Q: The target is a bacterial DNA polymerase III beta sliding clamp central domain-containing protein.

Target sequence: MYEIKKAESGEKDFGKALFVCKAILADSIRPFTRVVHVEHIKSGSRLVCTDGHRLHVAEIALKIESGDYEPVVTKGSIILRGPVDGAAFPNWKRIVPQTATEKGIVSLGGSDLGKNEHTCEKMSLAFFSIMGKTGEPVNLRFLDDLPKQDLKVFVQEKRHRALLFRPAGEDEGIYAVIMPIAA

Starting nanobody, numbered sequentially: QVQLVESGGGLVQAGGSLRLSCAASGRTSSVSAMGWFRQAPGKERESVAAIALKSGERHYADSVKGRFTISRDNSKNTVYLQMNSLKPEDTAVYYCAAFEFSPSRGRITYVYWGQGTQVTVSS

A model of the two together, with the target as the first chain:
């Protein structure tokens, strides 16, 4: 069992882990959508979650044994219970586009997205910008779960048109992949 | 639930101007933004401009910044696209879109589309 605590001023690990956990589909019958997949890496740990439609990835400093974990998200911490067996987490690296064309930057600022009419407008304009830069419609719930900052947006060429989102500024080892809404 | 009617398209010479209109009707209360997309033959649909209906915040594609202006008249539920300094590459069908995003509906957005209006810019 591991605990990722929110520090007094906010720890980077907690914010990254929270972002990853937003891709969980807790009420699904598919076990892989209910876990955090952890890979040990030199700099700490890589956390991965997917619901089959989007994928969130982050690298954190805390060293966690590789495996699949059941998360408990609270305001002050994220508890990873496990490792557990039988999640059958997919080969997520094959889902991440190896080659993708950068289409521009989308601004997802504001801490209160989706809470009021002003935030609804900002999400609608973010959707507009993404669809305009990529040609691909995305689920706005998935956009709302992205980091609230400027993001570079990339489009996988040809087949699946997967969208890749990375921070526009400093590379903090976080990114997301979103499958567009089928036409 | 939301119907969009575009008008103002047509044929214009390069360097000219056109003004597109899009009137929204029906259940417009949850529409948070409206905008314009365009699609040229053999190309993917791309964004042109959008405006938030309450704040008035505007976004533009890089290719039209400084030439196109989006505006709104909330009393008529209408948005306008003023297109100046038109170029042949602006030739496309222009589609009005309305974006519905409601916190009470689980943050799901629906996009309503107009039928499109042709803009042709001759050289």
């Amino acid at each position: 069992m591991y605990e990722i605590k929110k520090a007094e001023s906010g720890e980077k690990d907690f914010g990254k882990a929270l972002f990853v956990c937003k891709a969980i589909l807790a009420d699904s019958i598919r076990p892989f959508t209910r876990v955090v997949h952890v890979e040990h890496i030199k700099s700490g740990s890589r956390l991965v979650c997917t619901d089959g439609h989007r994928l969130h990835v982050a690298e954190i400093a805390l060293k966690i044994e590789s495996g699949d974990y059941e998360p408990v998200v609270t305001k002050g911490s994220i508890i990873l219970r496990g490792p557990v067996d039988g999640a059958a987490f997919p080969n997520w690296k094959r889902i991440v586009p190896q080659t993708a064309t950068e289409k521009g930057i989308v601004s997802l600022g504001g801490s209160d997205l989706g809470k009021n009419e002003h935030t609804c407008e900002k999400m609608s304009l973010a959707f507009f910008s993404i669809m305009g830069k990529t040609g691909e419609p995305v689920n706005l719930r998935f956009l709302d779960d992205l980091p609230k900052q400027d993001l570079k947006v990339f489009v996988q060429e040809k087949r699946h048109r997967a969208l890749l989102f990375r921070p526009a500024g400093e590379d903090e080892g976080i990114y997301a992949v979103i499958m567009p809404i089928a036409a | 639930q939301v119907q969009l009617v575009e008008s103002g398209g047509g044929l214009v010479q390069a360097g000219g101007s056109l003004r597109l209109s899009c009137a929204a009707s029906g259940r417009t209360s949850s529409v948070s933004a409206m905008g314009w997309f365009r699609q040229a033959p053999g190309k993917e649909r791309e964004s042109v401009a959008a405006i938030a209906l309450k704040s008035g915040e505007r976004h533009y594609a890089d290719s039209v910044k400084g030439r196109f202006t989006i505006s709104r008249d909330n009393s008529k539920n209408t948005v306008y696209l003023q297109m100046n300094s038109l170029k042949p590459e602006d030739t496309a069908v222009y589609y009005c879109a309305a974006f519905e995003f409601s916190p009470s509906r689980g943050r799901i957005t629906y996009v309503y589309w107009g039928q499109g209006t042709q803009v042709t810019v001759s050289s």

A: All structures and binding outcomes here are computed predictions rather than measurements.

Q: Round 1 changes the nanobody's Thr109 to Phe in CDR3. What happens?

A: The swap is predicted to be neutral, so the starting design remains the current lead. The ring rests against target Leu140 just as threonine does, finding no new partner. Elsewhere, binder Glu44 loses its salt bridge to target Arg161.

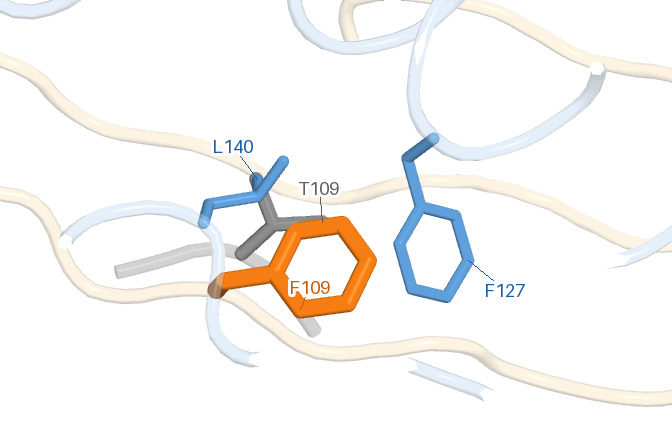
Thr109 to Phe, with the old side chain gray, the new one orange, and target Phe127 and Leu140 blue. The close-ups each come from a single predicted structure, whose polar contacts are dashed; the text follows the consensus of the predictions, so the two can differ.

Q: What about round 2, with Ala33 to Trp, His59 to Leu, Phe101 to Tyr and Thr109 to Val?

A: It ranks far worse, with no reliable binding arrangement. Ala33 in CDR1 only grazes target Ser124, and tryptophan may be too bulky beside that helix, though any of the swaps could contribute.

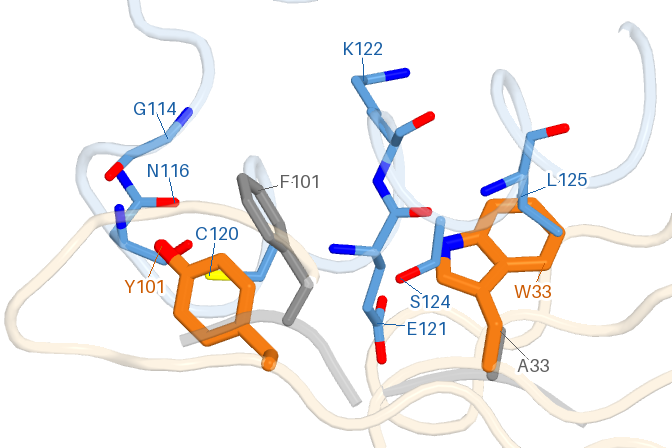
Ala33 to Trp and Phe101 to Tyr, overlaid on the earlier pose near target Cys120 and Ser124.

Q: Round 3 combines Ala52 to Gly, Lys54 to Arg and Phe99 to Leu. How does it fare?

A: Predicted binding is weaker. In the current lead, these positions touch target Glu121, Glu117 and the Phe127/Phe128 patch, respectively. The variant's placement is uncertain, so contacts cannot explain the decline.

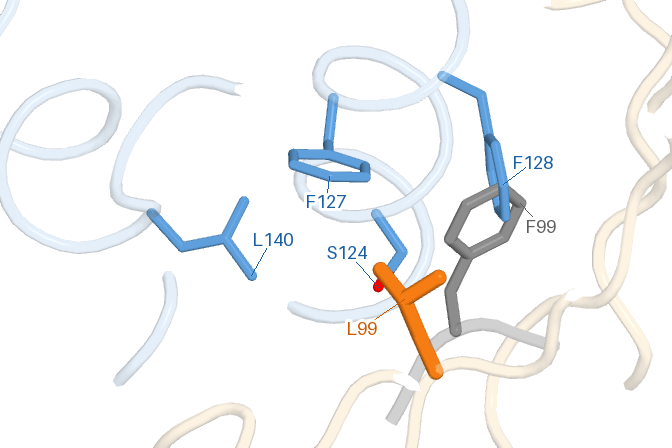
Phe99 to Leu beside target Ser124, Phe127, Phe128 and Leu140.

Q: And round 4, with Ser32 to His, Ala50 to Trp, Thr109 to Ile and Val111 to Ile?

A: The set is predicted to be highly damaging, and no dependable pose emerges. Histidine may disrupt binder Ser32's hydrogen bond to target Ser124, while tryptophan may crowd target Phe128, where the small Ala50 of CDR2 fits.

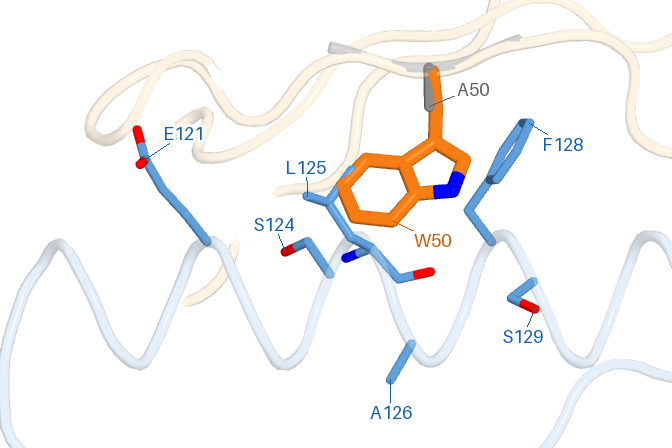
Ala50 to Trp, overlaid on the earlier pose near target Leu125 and Phe128.

Q: Round 5 brings Glu57 to Tyr, Phe101 to Tyr and Thr109 to Phe. What follows?

A: They are predicted to be tolerated, leaving the current lead in place. Binder Tyr101 hydrogen-bonds to target Asp144, and Phe109 reaches target Phe127 and Ile181. However, replacing Glu57 removes a salt bridge to target Lys122, so gains and losses may cancel.

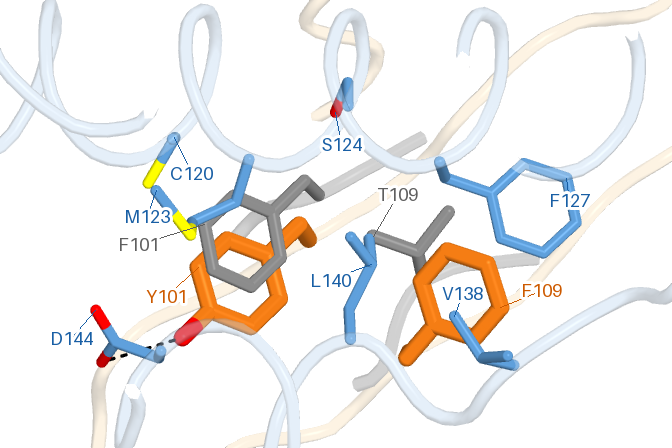
Phe101 to Tyr and Thr109 to Phe near target Phe127, Leu140 and Asp144.

Q: How about round 6, with Ala52 to Ser, Lys54 to Ser, Phe101 to Pro and Pro103 to Trp?

A: Predicted affinity decreases sharply, without a trustworthy pose. Serine cannot keep binder Lys54's salt bridge to target Glu117. Moving a proline within CDR3 may also reshape the loop that covers target Cys120 and Leu140.

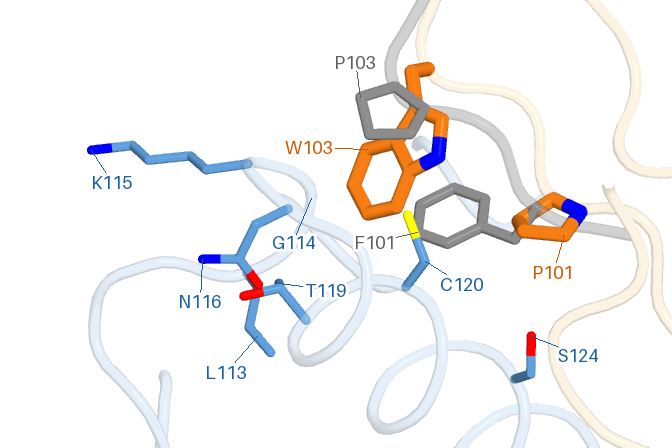
Phe101 to Pro and Pro103 to Trp, overlaid on the earlier pose near target Gly114 and Cys120.

Q: Round 7 has Ser32 to Ala, Leu53 to Glu and Phe99 to Arg. What is the result?

A: It ranks far worse and cannot be placed reliably. Alanine lacks the hydroxyl that bonds to target Ser124. Glutamate might also repel target Glu121, and arginine would put a charge against the oily target Phe127 and Phe128.

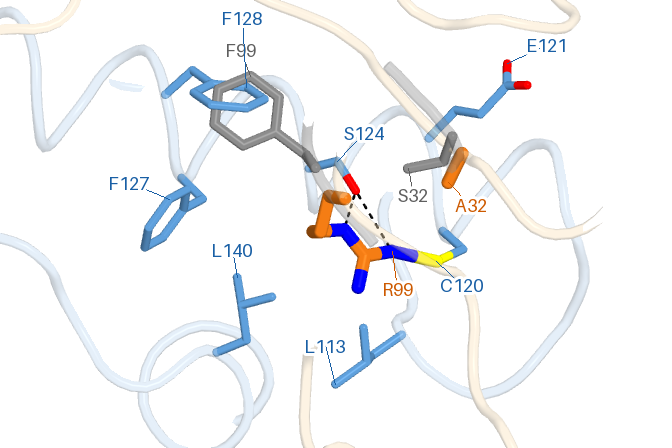
Phe99 to Arg and Ser32 to Ala near target Ser124, Phe127 and Phe128.

Q: What of round 8, with Ala50 to Ser, His59 to Asn, Phe101 to Arg and Gly106 to Asn?

A: The combination is predicted to be deleterious, and its geometry is unresolved. Binder Ala50 meets target Phe128, and Phe101 meets target Met123 and Leu140. Polar replacements plausibly suit those hydrophobic surfaces less well.

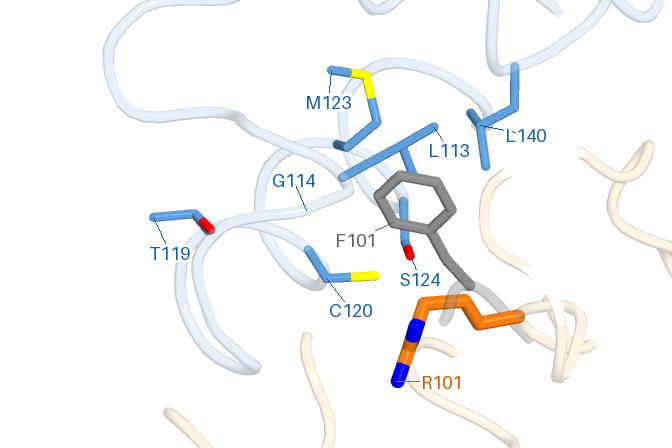
Phe101 to Arg near target Cys120, Met123 and Leu140.

Q: Round 9 changes CDR2 with Ala50 to Val, Ser55 to Arg, Glu57 to Gln and His59 to Arg. How does it rank?

A: It ranks worse, with no clear pose. The swaps remove the serine hydroxyl that bonds to target Glu121 and the negative charge that pairs with target Lys122, either of which could matter.

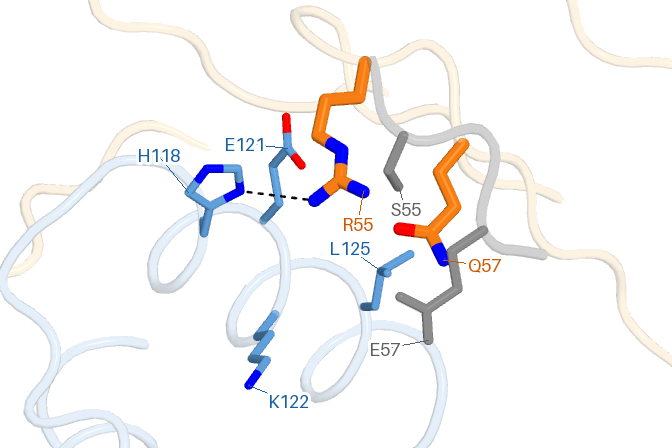
Ser55 to Arg and Glu57 to Gln beside target Glu121 and Lys122.

Q: And Ala33 to Phe, Glu57 to Tyr and Phe101 to Leu in round 10?

A: Predicted binding is weaker, and the new contacts are uncertain. As in round 2, a large ring at binder position 33 may crowd the helix around target Ser124, but that swap is not isolated.

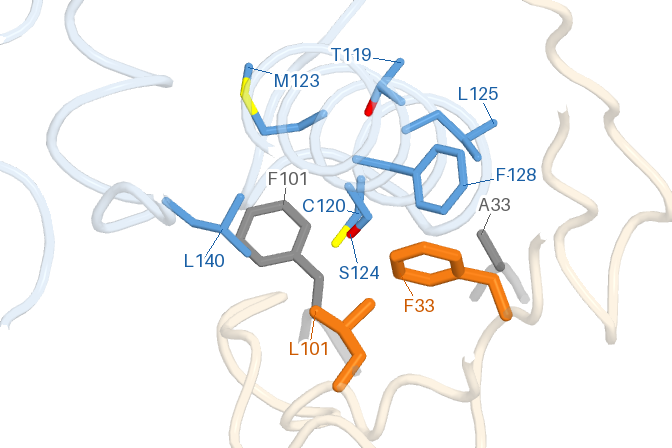
Phe101 to Leu and Ala33 to Phe near target Ser124, Phe128 and Leu140.

Q: Round 11 combines Leu53 to Ser, Phe99 to Leu and Pro103 to Lys. What happens?

A: Predicted affinity increases greatly, and this becomes the current lead. Binder Pro103 only brushes target Gly114, whereas the long, positive Lys103 lies against target Asn116 and forms a salt bridge with Asp144. Binder Leu99 keeps target Ser124, Phe127 and Phe128 and adds Leu140. Ser53 preserves the backbone hydrogen bond to target Glu121.

The new charge pair is a plausible contributor, but credit belongs to the set, especially since Leu99 also appears in the weaker round 3 variant.

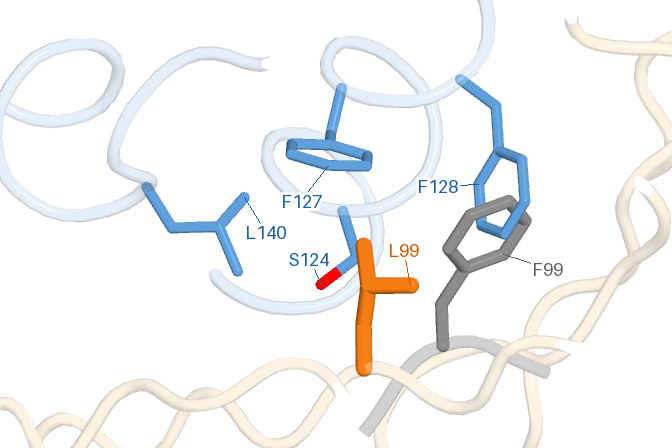
Phe99 to Leu among target Ser124, Phe127, Phe128 and Leu140.

Q: What does Phe101 to Leu do alone in round 12?

A: It is predicted to be neutral and is not kept. Leucine retains target Leu140 but gives up the ring's contacts with Cys120, Met123 and Asp144. This suggests the ring is dispensable in this design.

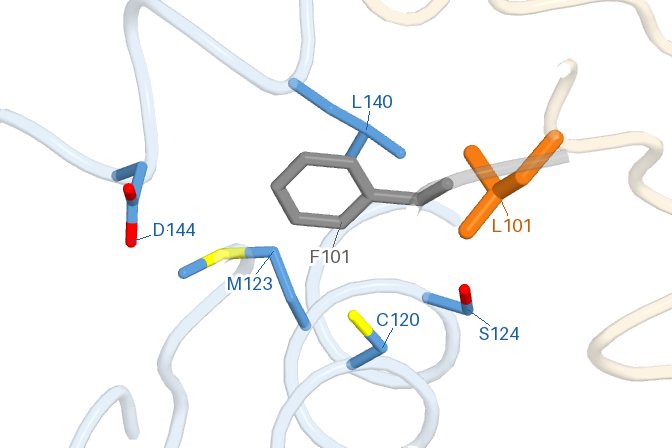
Phe101 to Leu beside target Cys120, Met123, Leu140 and Asp144.

Q: And Ala52 to Gly alone in round 13?

A: The swap is predicted to be tolerated, and the current lead stays. Without its methyl group, this CDR2 residue scarcely reaches target Glu121 and Leu125, and binder Glu57 loses its salt bridge. New CDR3 contacts with target Leu113, Phe127 and Ile181 may compensate.

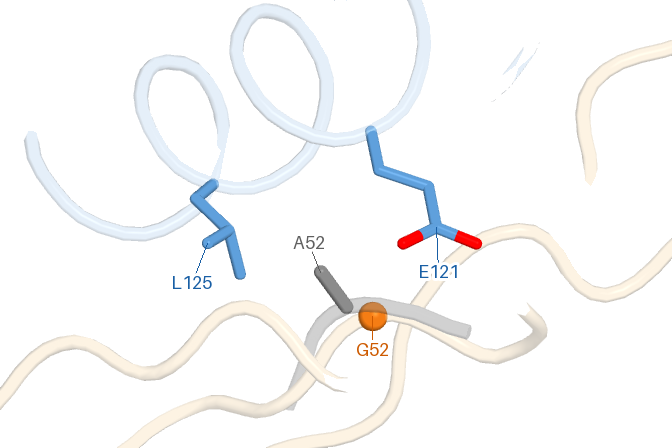
Ala52 to Gly next to target Glu121 and Leu125.

Q: Round 14 changes Thr109 to Gln. How does it fare?

A: It is predicted to be beneficial and joins the current lead. Threonine simply leans on target Leu140. Glutamine keeps that contact, adds target Asn139, and hydrogen-bonds to the backbone of Val138 and Leu140. Its reach and amide group probably explain the gain, since phenylalanine, neutral in round 1, offers size without those bonds.

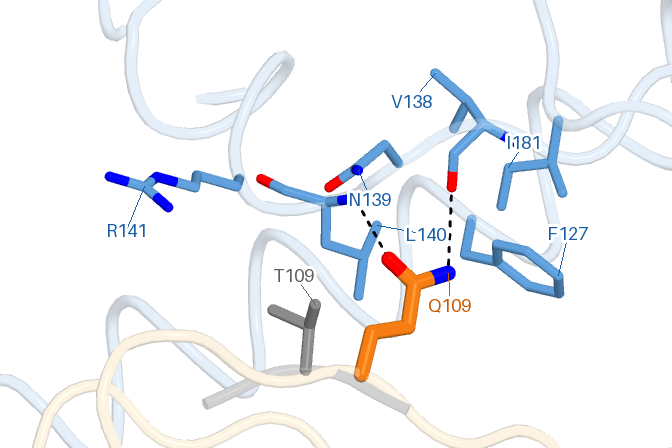
Thr109 to Gln beside target Val138, Asn139 and Leu140.

Q: What about round 15, with Gly35 to Val, Ala52 to His, Leu99 to Tyr and Arg107 to Tyr?

A: Predicted binding is much weaker, and the nanobody shifts. Binder Arg107's salt bridges to target Asp144 and Asp145 give way to tyrosine contacts with target Leu113, Gly114 and Cys120. Binder Ser32 also loses its hydrogen bond to target Ser124. Added bulk at binder positions 35, 52 and 99 may force a different seating on the helix.

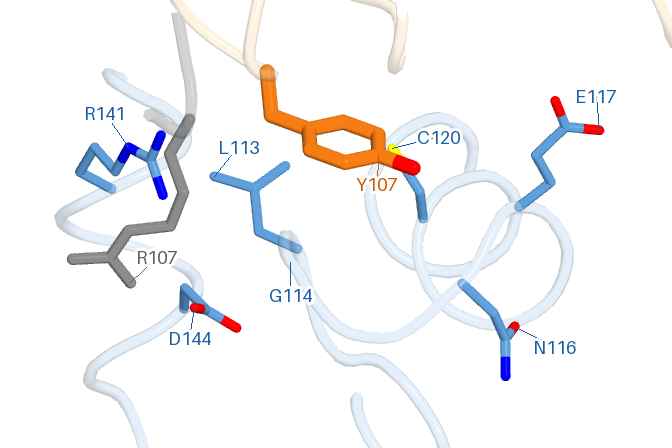
Arg107 to Tyr near target Leu113, Gly114, Cys120, Arg141 and Asp144.

Q: Round 16 has Ala52 to Gly, Lys54 to Arg, Phe101 to Val and Arg107 to Phe. What follows?

A: The set is predicted to be advantageous and gives the new current lead. Binder Arg107, despite its salt bridges, sits near the equally positive target Arg141. Phenylalanine removes that like-charge pairing and nestles against target Leu113, Leu140 and Arg141.

Binder Val101 still touches target Cys120 and Leu140, Arg54 maintains the salt bridge to target Glu117, and Gly52 makes little contact. Relief of repulsion may help, but no swap earns sole credit.

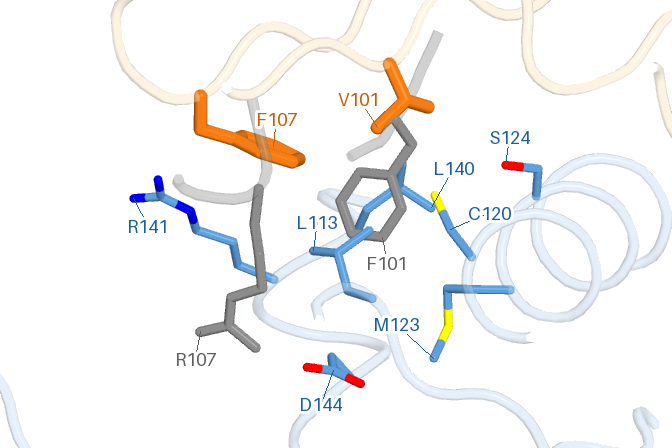
Phe101 to Val and Arg107 to Phe near target Leu113, Cys120, Leu140 and Arg141.

Q: How does round 17 rank, with Ala33 to Gly, Ala50 to Tyr, Gly56 to Ala and Ala97 to Pro?

A: It ranks worse. Binder Tyr50 gains packing against target Leu125, Phe128 and Ser129, and Pro97 keeps target Phe128. However, Gly33 largely loses that ring, and binder Lys103 and Phe107 let go of target Leu113 and Leu140, respectively. These losses may outweigh the added packing.

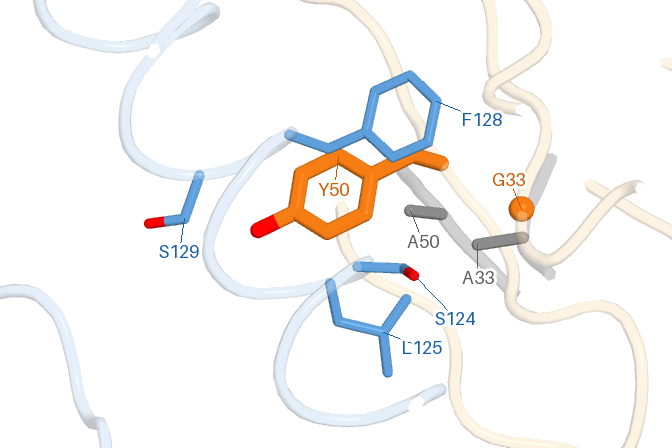
Ala50 to Tyr and Ala33 to Gly beside target Leu125, Phe128 and Ser129.

Q: Round 18 combines Ala33 to Pro, Ala50 to Gly and Leu99 to Ile. What is the result?

A: It is predicted to be strongly deleterious, with no credible pose. Binder Ala33 and Leu99 both meet target Phe128, so proline's backbone constraint or isoleucine's different branching might disturb that fit.

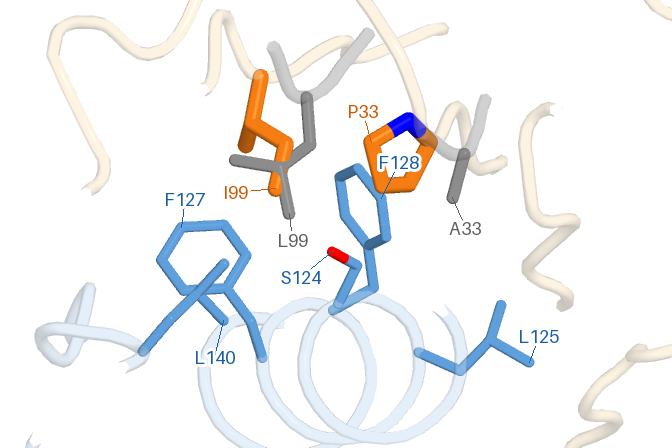
Leu99 to Ile and Ala33 to Pro near target Ser124, Phe127 and Phe128.

Q: Which design ranks best overall?

A: The round 16 design, which ranks far better than the start. It carries Ala52 to Gly, Leu53 to Ser, Lys54 to Arg, Phe99 to Leu, Phe101 to Val, Pro103 to Lys, Arg107 to Phe and Thr109 to Gln, and its interface is confidently predicted.

Its sequence is: QVQLVESGGGLVQAGGSLRLSCAASGRTSSVSAMGWFRQAPGKERESVAAIGSRSGERHYADSVKGRFTISRDNSKNTVYLQMNSLKPEDTAVYYCAALEVSKSRGFIQYVYWGQGTQVTVSS

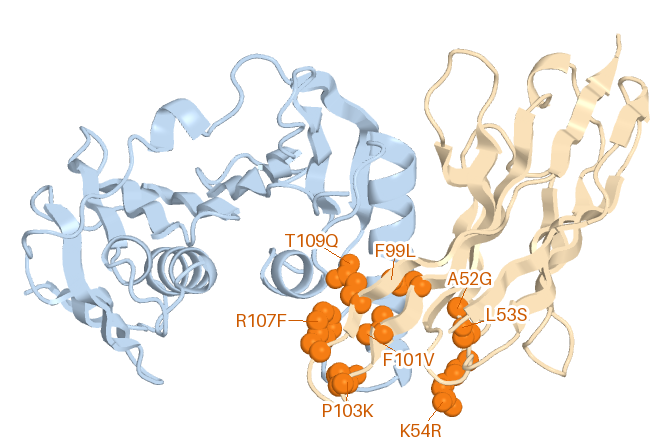
The final complex, with the target pale blue, the binder pale orange and the changed side chains as orange spheres.

Q: What does this target want from a binder?

A: The predictions favor hydrophobic cover for target Phe127, Phe128 and Met131, supplied by binder Ala33, Phe37, Ala97, Leu99, Val111 and Trp113. The helix's polar stretch favors complementary partners: a positive residue at binder position 54 for target Glu117, hydroxyls at 32 and 55 for target Ser124 and Glu121, and CDR2 backbone bonds to that same glutamate. Binder Glu57 pairs with target Lys122, though that bridge appears dispensable.

In CDR3, the clearest single preference is Gln109, bonding to the backbone of target Val138 and Leu140. Nonpolar side chains at binder positions 101 and 107 around target Leu140 are favored within combinations, as is Lys103, which ends up bonding to the backbone of target Leu113.

The predictions disfavor combinations that put large rings at binder positions 33 or 50, arginine at 99 or 101, or proline at 33, 97 or 101, although none of those swaps is assessed alone.